# Designing a nanobody against PqqD

PqqD is a peptide chaperone in pyrroloquinoline quinone biosynthesis, and our version comes from Actinomycetes.

Target sequence: MDESSRPELTPHVRVTFDRVREQHLLLAPEAVSVLNPTGAAVLELCDGRRSVAEIVEELRGRYEHVPPDEVAQFLARLVGKRYLEVRDA

The site spans helical surfaces, a short piece of strand and neighbouring loops, mixing hydrophobic and charged side chains. The binder is a 120-residue nanobody, numbered sequentially rather than by an antibody scheme.

Starting design: EVQLVESGGGLVQAGGSLRLSCAASGFTISSYSSYWYRQAPGKEREWVAAIYSSGSTDYADSVKGRFTISRDNSKNTVYLQMNSLKPEDTAVYYCNVIRQNFESPPENYWGQGTQVTVSS

A model of the two together, with the target as the first chain:
Amino acid sequence: MDESSRPELTPHVRVTFDRVREQHLLLAPEAVSVLNPTGAAVLELCDGRRSVAEIVEELRGRYEHVPPDEVAQFLARLVGKRYLEVRDA
Amino acid sequence: EVQLVESGGGLVQAGGSLRLSCAASGFTISSYSSYWYRQAPGKEREWVAAIYSSGSTDYADSVKGRFTISRDNSKNTVYLQMNSLKPEDTAVYYCNVIRQNFESPPENYWGQGTQVTVSS
Repeated sequence: MDESSRPELTPHVRVTFDRVREQHLLLAPEAVSVLNPTGAAVLELCDGRRSVAEIVEELRGRYEHVPPDEVAQFLARLVGKRYLEVRDA
Repeated sequence: EVQLVESGGGLVQAGGSLRLSCAASGFTISSYSSYWYRQAPGKEREWVAAIYSSGSTDYADSVKGRFTISRDNSKNTVYLQMNSLKPEDTAVYYCNVIRQNFESPPENYWGQGTQVTVSS
């Protein structure tokens, strides 16, 4: 995924926090995935308005360990699963 | 068993150079992001430099132009070349290696540190 891409969660996919299990979840129509806190934070910024580069920069203010190439790889996997789409200008 | 071992620290006069090494065993360092941090007595630990799995690098403003982070994949080792050293660079330098997958706790390893002392 290009760092200039602007990812957005697809309809019916959302990030939530399960307070009983203390886990972040990615909810999709046919699947539930567990996220770590950094993964949840990345996806909460996927609103079609931020580039990948901007997402990484914003998270560096809150997390010390946000490798840009691993963020891009993670988001590319989710585009492949149709949990994200890239907003065209 | 995972290990990170820093070496190359020592006493050097201002204006001098040192090269720190961080040798990894038990994992392939090129699959990870690698960082150098430093901590001076009585101060908080601060980030110095990063090299990502892609090979891209970043530096703290205080060391840009003087320090260079690099990686030798055949030796499974990350380096910090420190030039034009100043007394303010005196600290224990730590190697930190992380792999983030966003769906499980990140793999996060720290070395024991190596002392760098820069005298005037």

All structures and outcomes here are computed from models of the interface, not measured. Each edit is made to the binder and compared with the current lead, the best design so far.

## 1. p.Glu103Gly

Glu103, in CDR3, rests against the target's Phe74 and forms a salt bridge with its Arg77. How does p.Glu103Gly affect the bound state?

It is predicted to be greatly destabilised, with no reliable binding pose. Glycine offers neither charge nor a packing surface, and probably loosens the loop too.

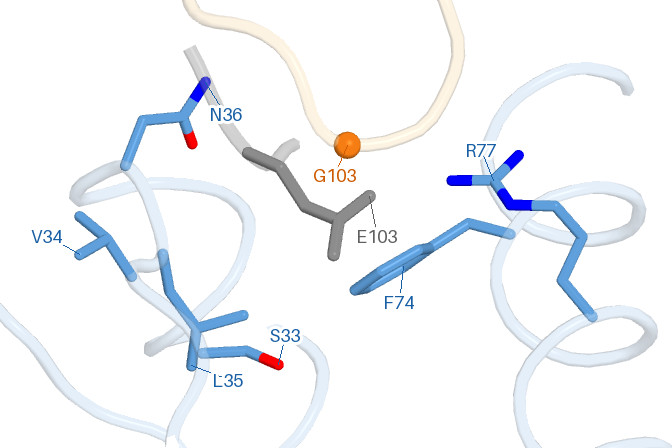
p.Glu103Gly near target Phe74 and Arg77, with the old side chain gray, the new one orange and target residues blue. These views use one predicted model apiece and draw its polar contacts as dashes; only those that persist from model to model count as bonds in the text.

## 2. p.Phe102Tyr

CDR3's Phe102 nestles among target Thr38, Gly39, Val42, Glu70, Val71 and Phe74, while its backbone hydrogen-bonds to that of Asn36. What happens to binding with p.Phe102Tyr?

Predicted binding improves, and this variant becomes the current lead. Tyrosine keeps all those contacts, with no hydrogen bond evident for its hydroxyl. Nearby, binder Gln100 now bonds to target Asn36 through its backbone instead of its side chain, bonds to the backbone of His65 and packs against Glu70. The benefit may come from this resettling of the loop.

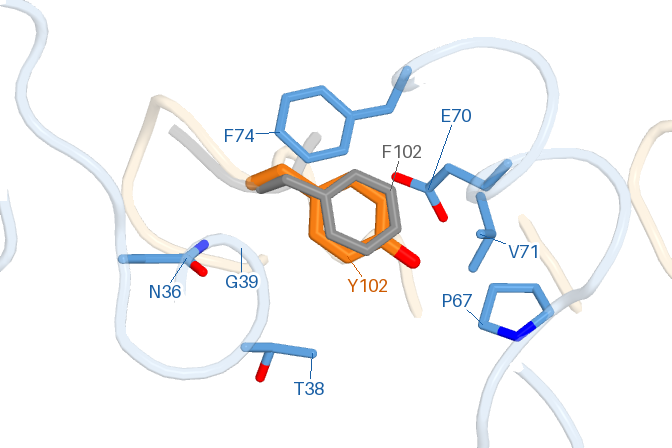
p.Phe102Tyr beside target Thr38, Gly39, Val71 and Phe74.

## 3. p.Tyr102Asn

Tyr102 now occupies that largely hydrophobic pocket on the target. Is the binder improved by p.Tyr102Asn?

It appears not: predicted binding is far worse, and no convincing complex emerges. A short, polar amide probably cannot replace the ring's broad contact with target Val42, Val71 and Phe74.

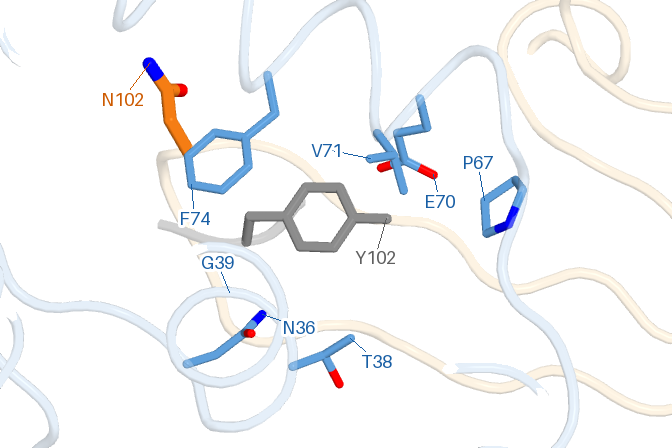
p.Tyr102Asn with target Asn36, Val71 and Phe74.

## 4. p.Ser53Lys

Ser53, in CDR2, hydrogen-bonds to target Asp69 through both backbone and side chain. The p.Ser53Lys variant and the current lead bind about equally: true or false?

False; the variant is predicted to bind much worse and finds no dependable pose. A positive charge might seem welcome beside target Asp69 and Glu70, but flexible lysine may be a poor substitute for a well-placed hydrogen bond.

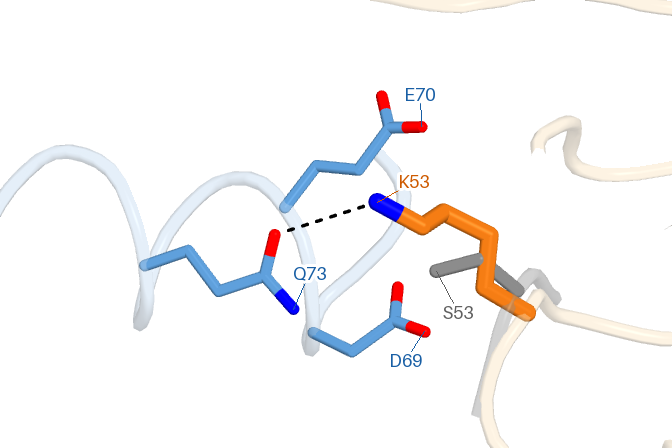
p.Ser53Lys near target Asp69, Glu70 and Gln73.

## 5. p.Tyr102His

The ring of Tyr102 touches target residues from Thr38 to Val42 on one helix and Glu70 to Phe74 on another. Does p.Tyr102His disrupt association?

Yes, severely in the prediction, which leaves the pose uncertain. Histidine is aromatic but smaller and more polar, so a ring alone seems insufficient.

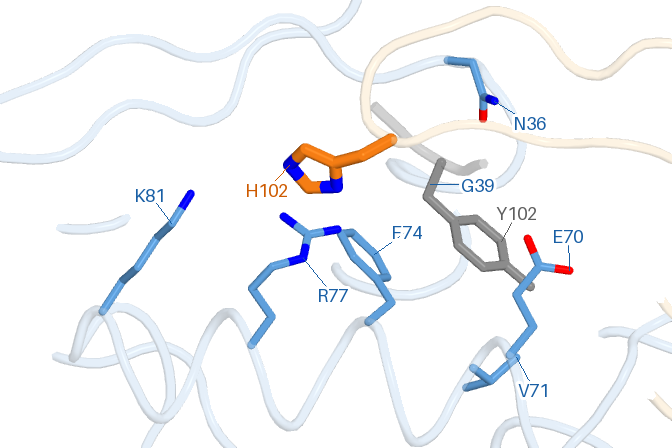
p.Tyr102His with target Gly39, Val71 and Phe74.

## 6. p.Ser104Tyr

Ser104, in CDR3, makes a backbone hydrogen bond to target Asn36. What is the impact of p.Ser104Tyr on the bound state?

The model shows a large destabilisation and no trustworthy pose. Tyrosine has the same backbone groups, so its side chain may interfere with the loop shape that presents them.

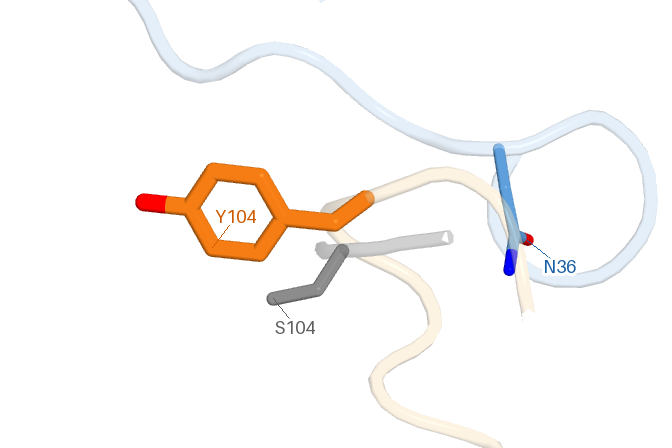
p.Ser104Tyr beside target Asn36.

## 7. p.Tyr35His

The binder's Tyr35, in CDR1, leans on target His65. What becomes of binding with p.Tyr35His?

Predicted binding stays about level, so the current lead keeps tyrosine. Histidine still meets target His65, while binder Ser33 gains contact with Pro67 and binder Gln100 bonds to Thr38. Tyrosine's full ring seems dispensable here.

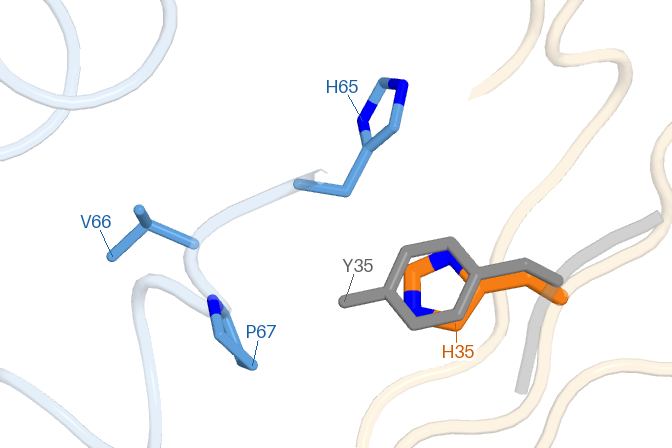
p.Tyr35His beside target His65, Val66 and Pro67.

## 8. p.Tyr52Met

CDR2's Tyr52 hydrogen-bonds to target Arg60 and lies along Pro67, Pro68 and Asp69. Does p.Tyr52Met make a better binder?

Apparently not; modelled binding falls sharply, without a credible pose. Methionine lacks both the hydroxyl for arginine and the flat face that suits prolines, and either loss could matter.

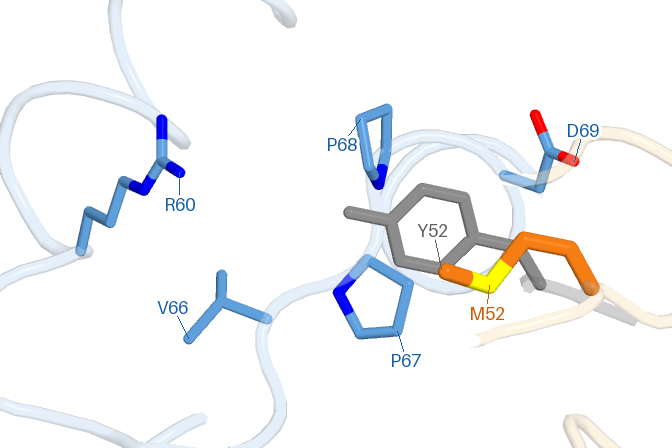
p.Tyr52Met with target Arg60, Pro67, Pro68 and Asp69.

## 9. p.Tyr35Leu

Back in CDR1, binder Tyr35 packs against target His65. True or false: p.Tyr35Leu leaves binding about the same?

False; predicted binding is far better, and this becomes the current lead, carrying Leu35 and Tyr102. Leucine keeps the His65 contact. Binder Tyr52 gains a hydrogen bond to target His65, and binder Ser33 and Ile98 settle against Pro67. Meanwhile, binder Tyr37 loses its His65 contacts and Ser54 loses a hydrogen bond to Asp69.

A compact, nonpolar side chain may let this target loop seat better than either ring does.

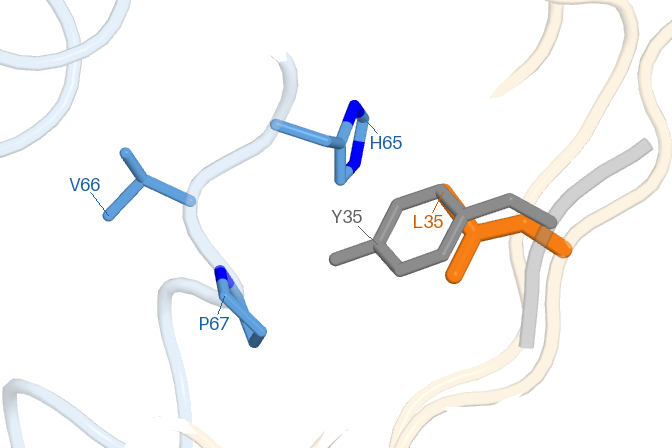
p.Tyr35Leu beside target His65, Val66 and Pro67.

## 10. p.Ser104Thr

Ser104 holds target Asn36 through its backbone. Is association disrupted by p.Ser104Thr?

Yes, the computed loss is large. Yet the backbone bond survives, and binder Ser54 regains its bond to target Asp69, so the contacts do not explain it. With tyrosine also faring poorly, the loop may tolerate little beyond serine's size here.

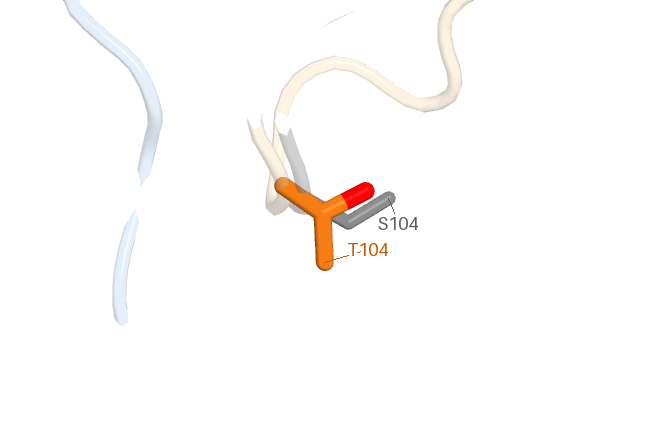
A close-up of p.Ser104Thr in the binder.

## 11. p.Asp58Tyr

Asp58, in CDR2, forms a salt bridge with target Arg60. How would you characterise the effect of p.Asp58Tyr on the bound state?

It is strongly destabilised in the model. Tyr58 makes no lasting target contact, and binder Tyr52 loses its bond to target His65. The charge pair probably helps hold this edge of the interface in place.

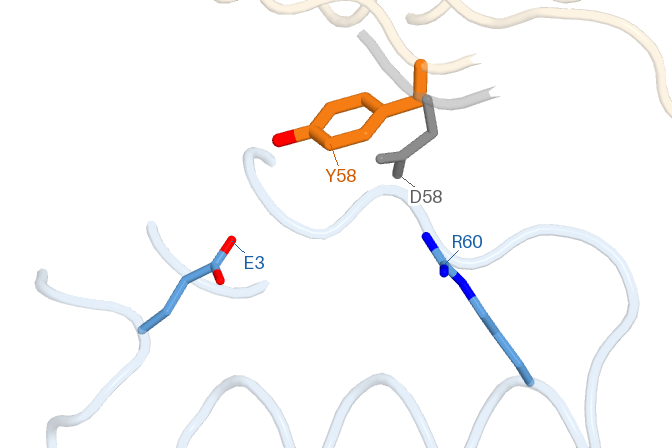
p.Asp58Tyr with target Glu3 and Arg60.

## 12. p.Ser53Tyr

Ser53 grips target Asp69 with backbone and side-chain hydrogen bonds. What happens to binding when the binder carries p.Ser53Tyr?

It is predicted to stay about level, and the current lead retains serine. Tyrosine keeps the backbone bond, bonds to target Gln73 and the backbone of Asp69, and packs against both residues and Glu70. Binder Ser54 also regains its Asp69 bond.

The new contacts may merely compensate for serine's own. Bulk alone seems unlikely to explain the lysine result, although that was tested on an earlier lead.

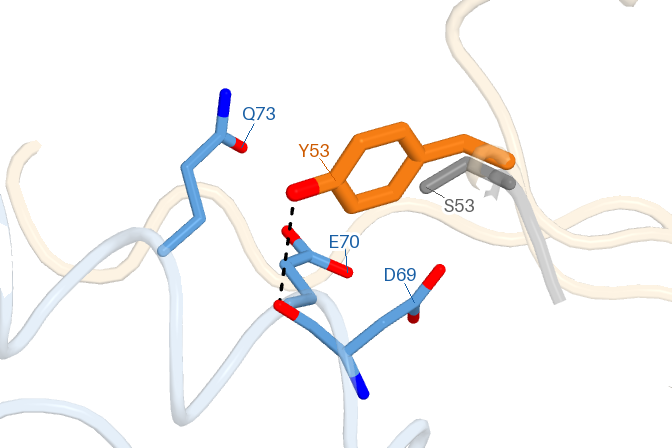
p.Ser53Tyr beside target Asp69, Glu70 and Gln73.

## 13. p.Tyr102His

Tyr102 still sits against target Val42, Val71 and Phe74, but the binder now carries Leu35. Is this version improved by p.Tyr102His?

It appears not; predicted binding is again far worse, with no settled pose. The gain in CDR1 does not seem to relax the pocket's preference for a larger, less polar ring.

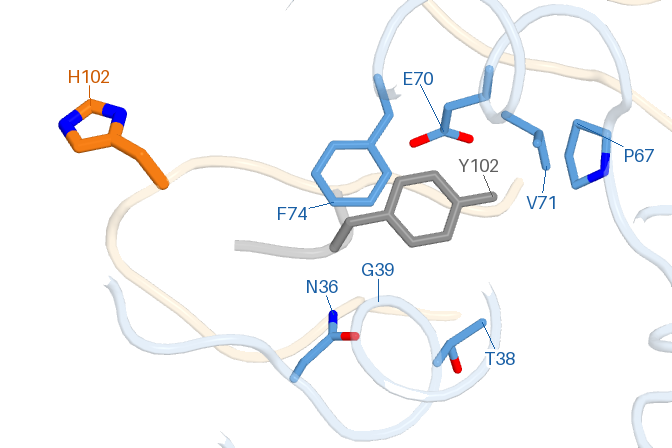
p.Tyr102His with target Thr38, Gly39, Val71 and Phe74.

## 14. p.Arg99Ser

Arg99, in CDR3, only grazes target Glu70. Claim: the p.Arg99Ser variant binds about as well as the current lead. True or false?

False; predicted binding drops steeply and the pose becomes unreliable. So slight a contact does not account for that. Arginine may support CDR3's shape or complement the acidic target surface at a distance.

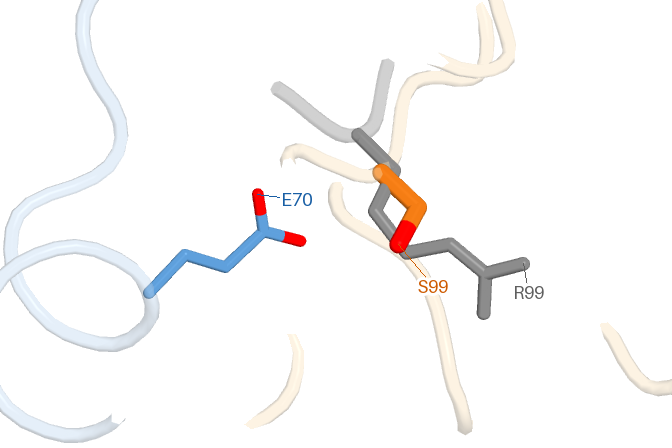
p.Arg99Ser near target Glu70.

## 15. p.Tyr102Val

Tyr102 combines its pocket contacts with a backbone bond to target Asn36. Does p.Tyr102Val disrupt association?

Yes, the predicted disruption is large, and no well-defined complex results. Valine is hydrophobic but probably too short to fill the pocket. Together with asparagine and histidine, it suggests that a large, mostly nonpolar ring is needed.

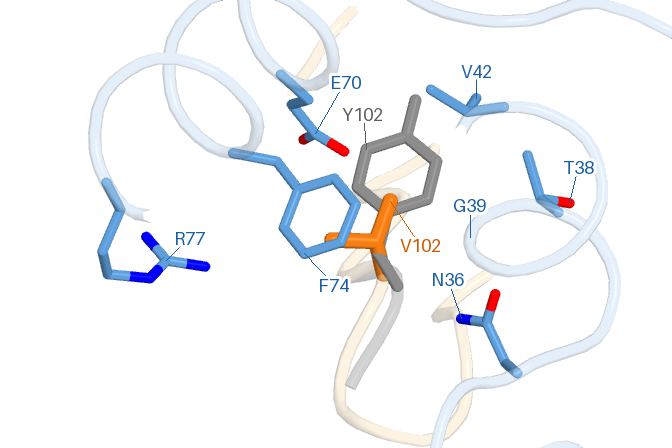
p.Tyr102Val with target Gly39, Val42 and Phe74.

## 16. p.Asn101Arg

CDR3's Asn101 makes a backbone hydrogen bond to target Glu70. What does p.Asn101Arg do to the bound state?

It is predicted to be much less stable. The backbone bond remains and binder Gln100 gains a bond to target Thr38, but arginine forms no salt bridge with Glu70. The contacts leave the loss unexplained; asparagine may simply suit the loop's turn better.

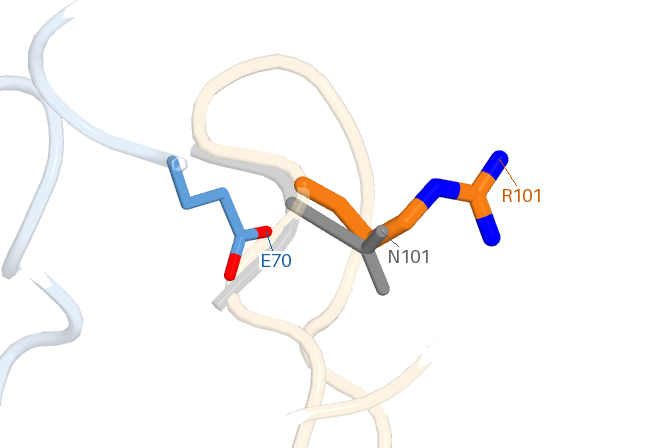
p.Asn101Arg beside target Glu70.

## What this target wants

The best design carries p.Tyr35Leu/p.Phe102Tyr. It is predicted to bind far better than the starting design, with moderate confidence in the modelled interface.

Final design: EVQLVESGGGLVQAGGSLRLSCAASGFTISSYSSLWYRQAPGKEREWVAAIYSSGSTDYADSVKGRFTISRDNSKNTVYLQMNSLKPEDTAVYYCNVIRQNYESPPENYWGQGTQVTVSS

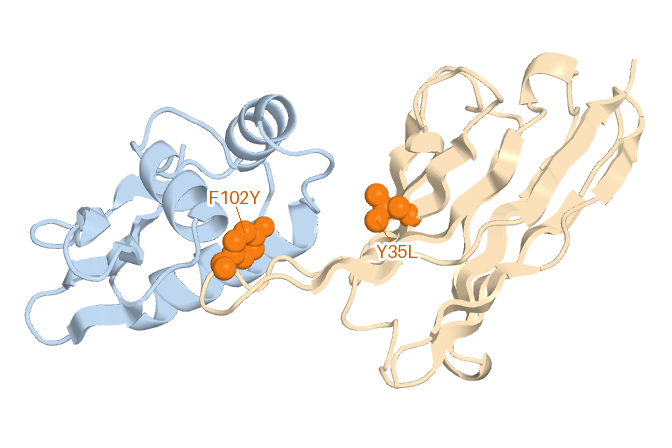
The final complex, with the target pale blue, the binder pale orange and the side chains changed from the start as orange spheres.

In CDR3, the predictions favor a large aromatic at 102, preferably tyrosine, for the pocket around target Val42, Val71 and Phe74. Beside it, they favor Glu103 pairing with target Arg77, and keeping Arg99, Asn101 and Ser104 in a loop whose backbone bonds to target Asn36 and Glu70.

Elsewhere, they favor a compact hydrophobic leucine at binder position 35 against target His65, Tyr52 along the target's prolines, and acidic Asp58 opposite target Arg60. Position 53 accepts serine or tyrosine, both of which hydrogen-bond to target Asp69.

The predictions argue against smaller side chains at 102, larger ones at 104, removing the salt bridges at 58 and 103, and placing lysine at 53 or arginine at 101 simply because acidic target residues lie nearby.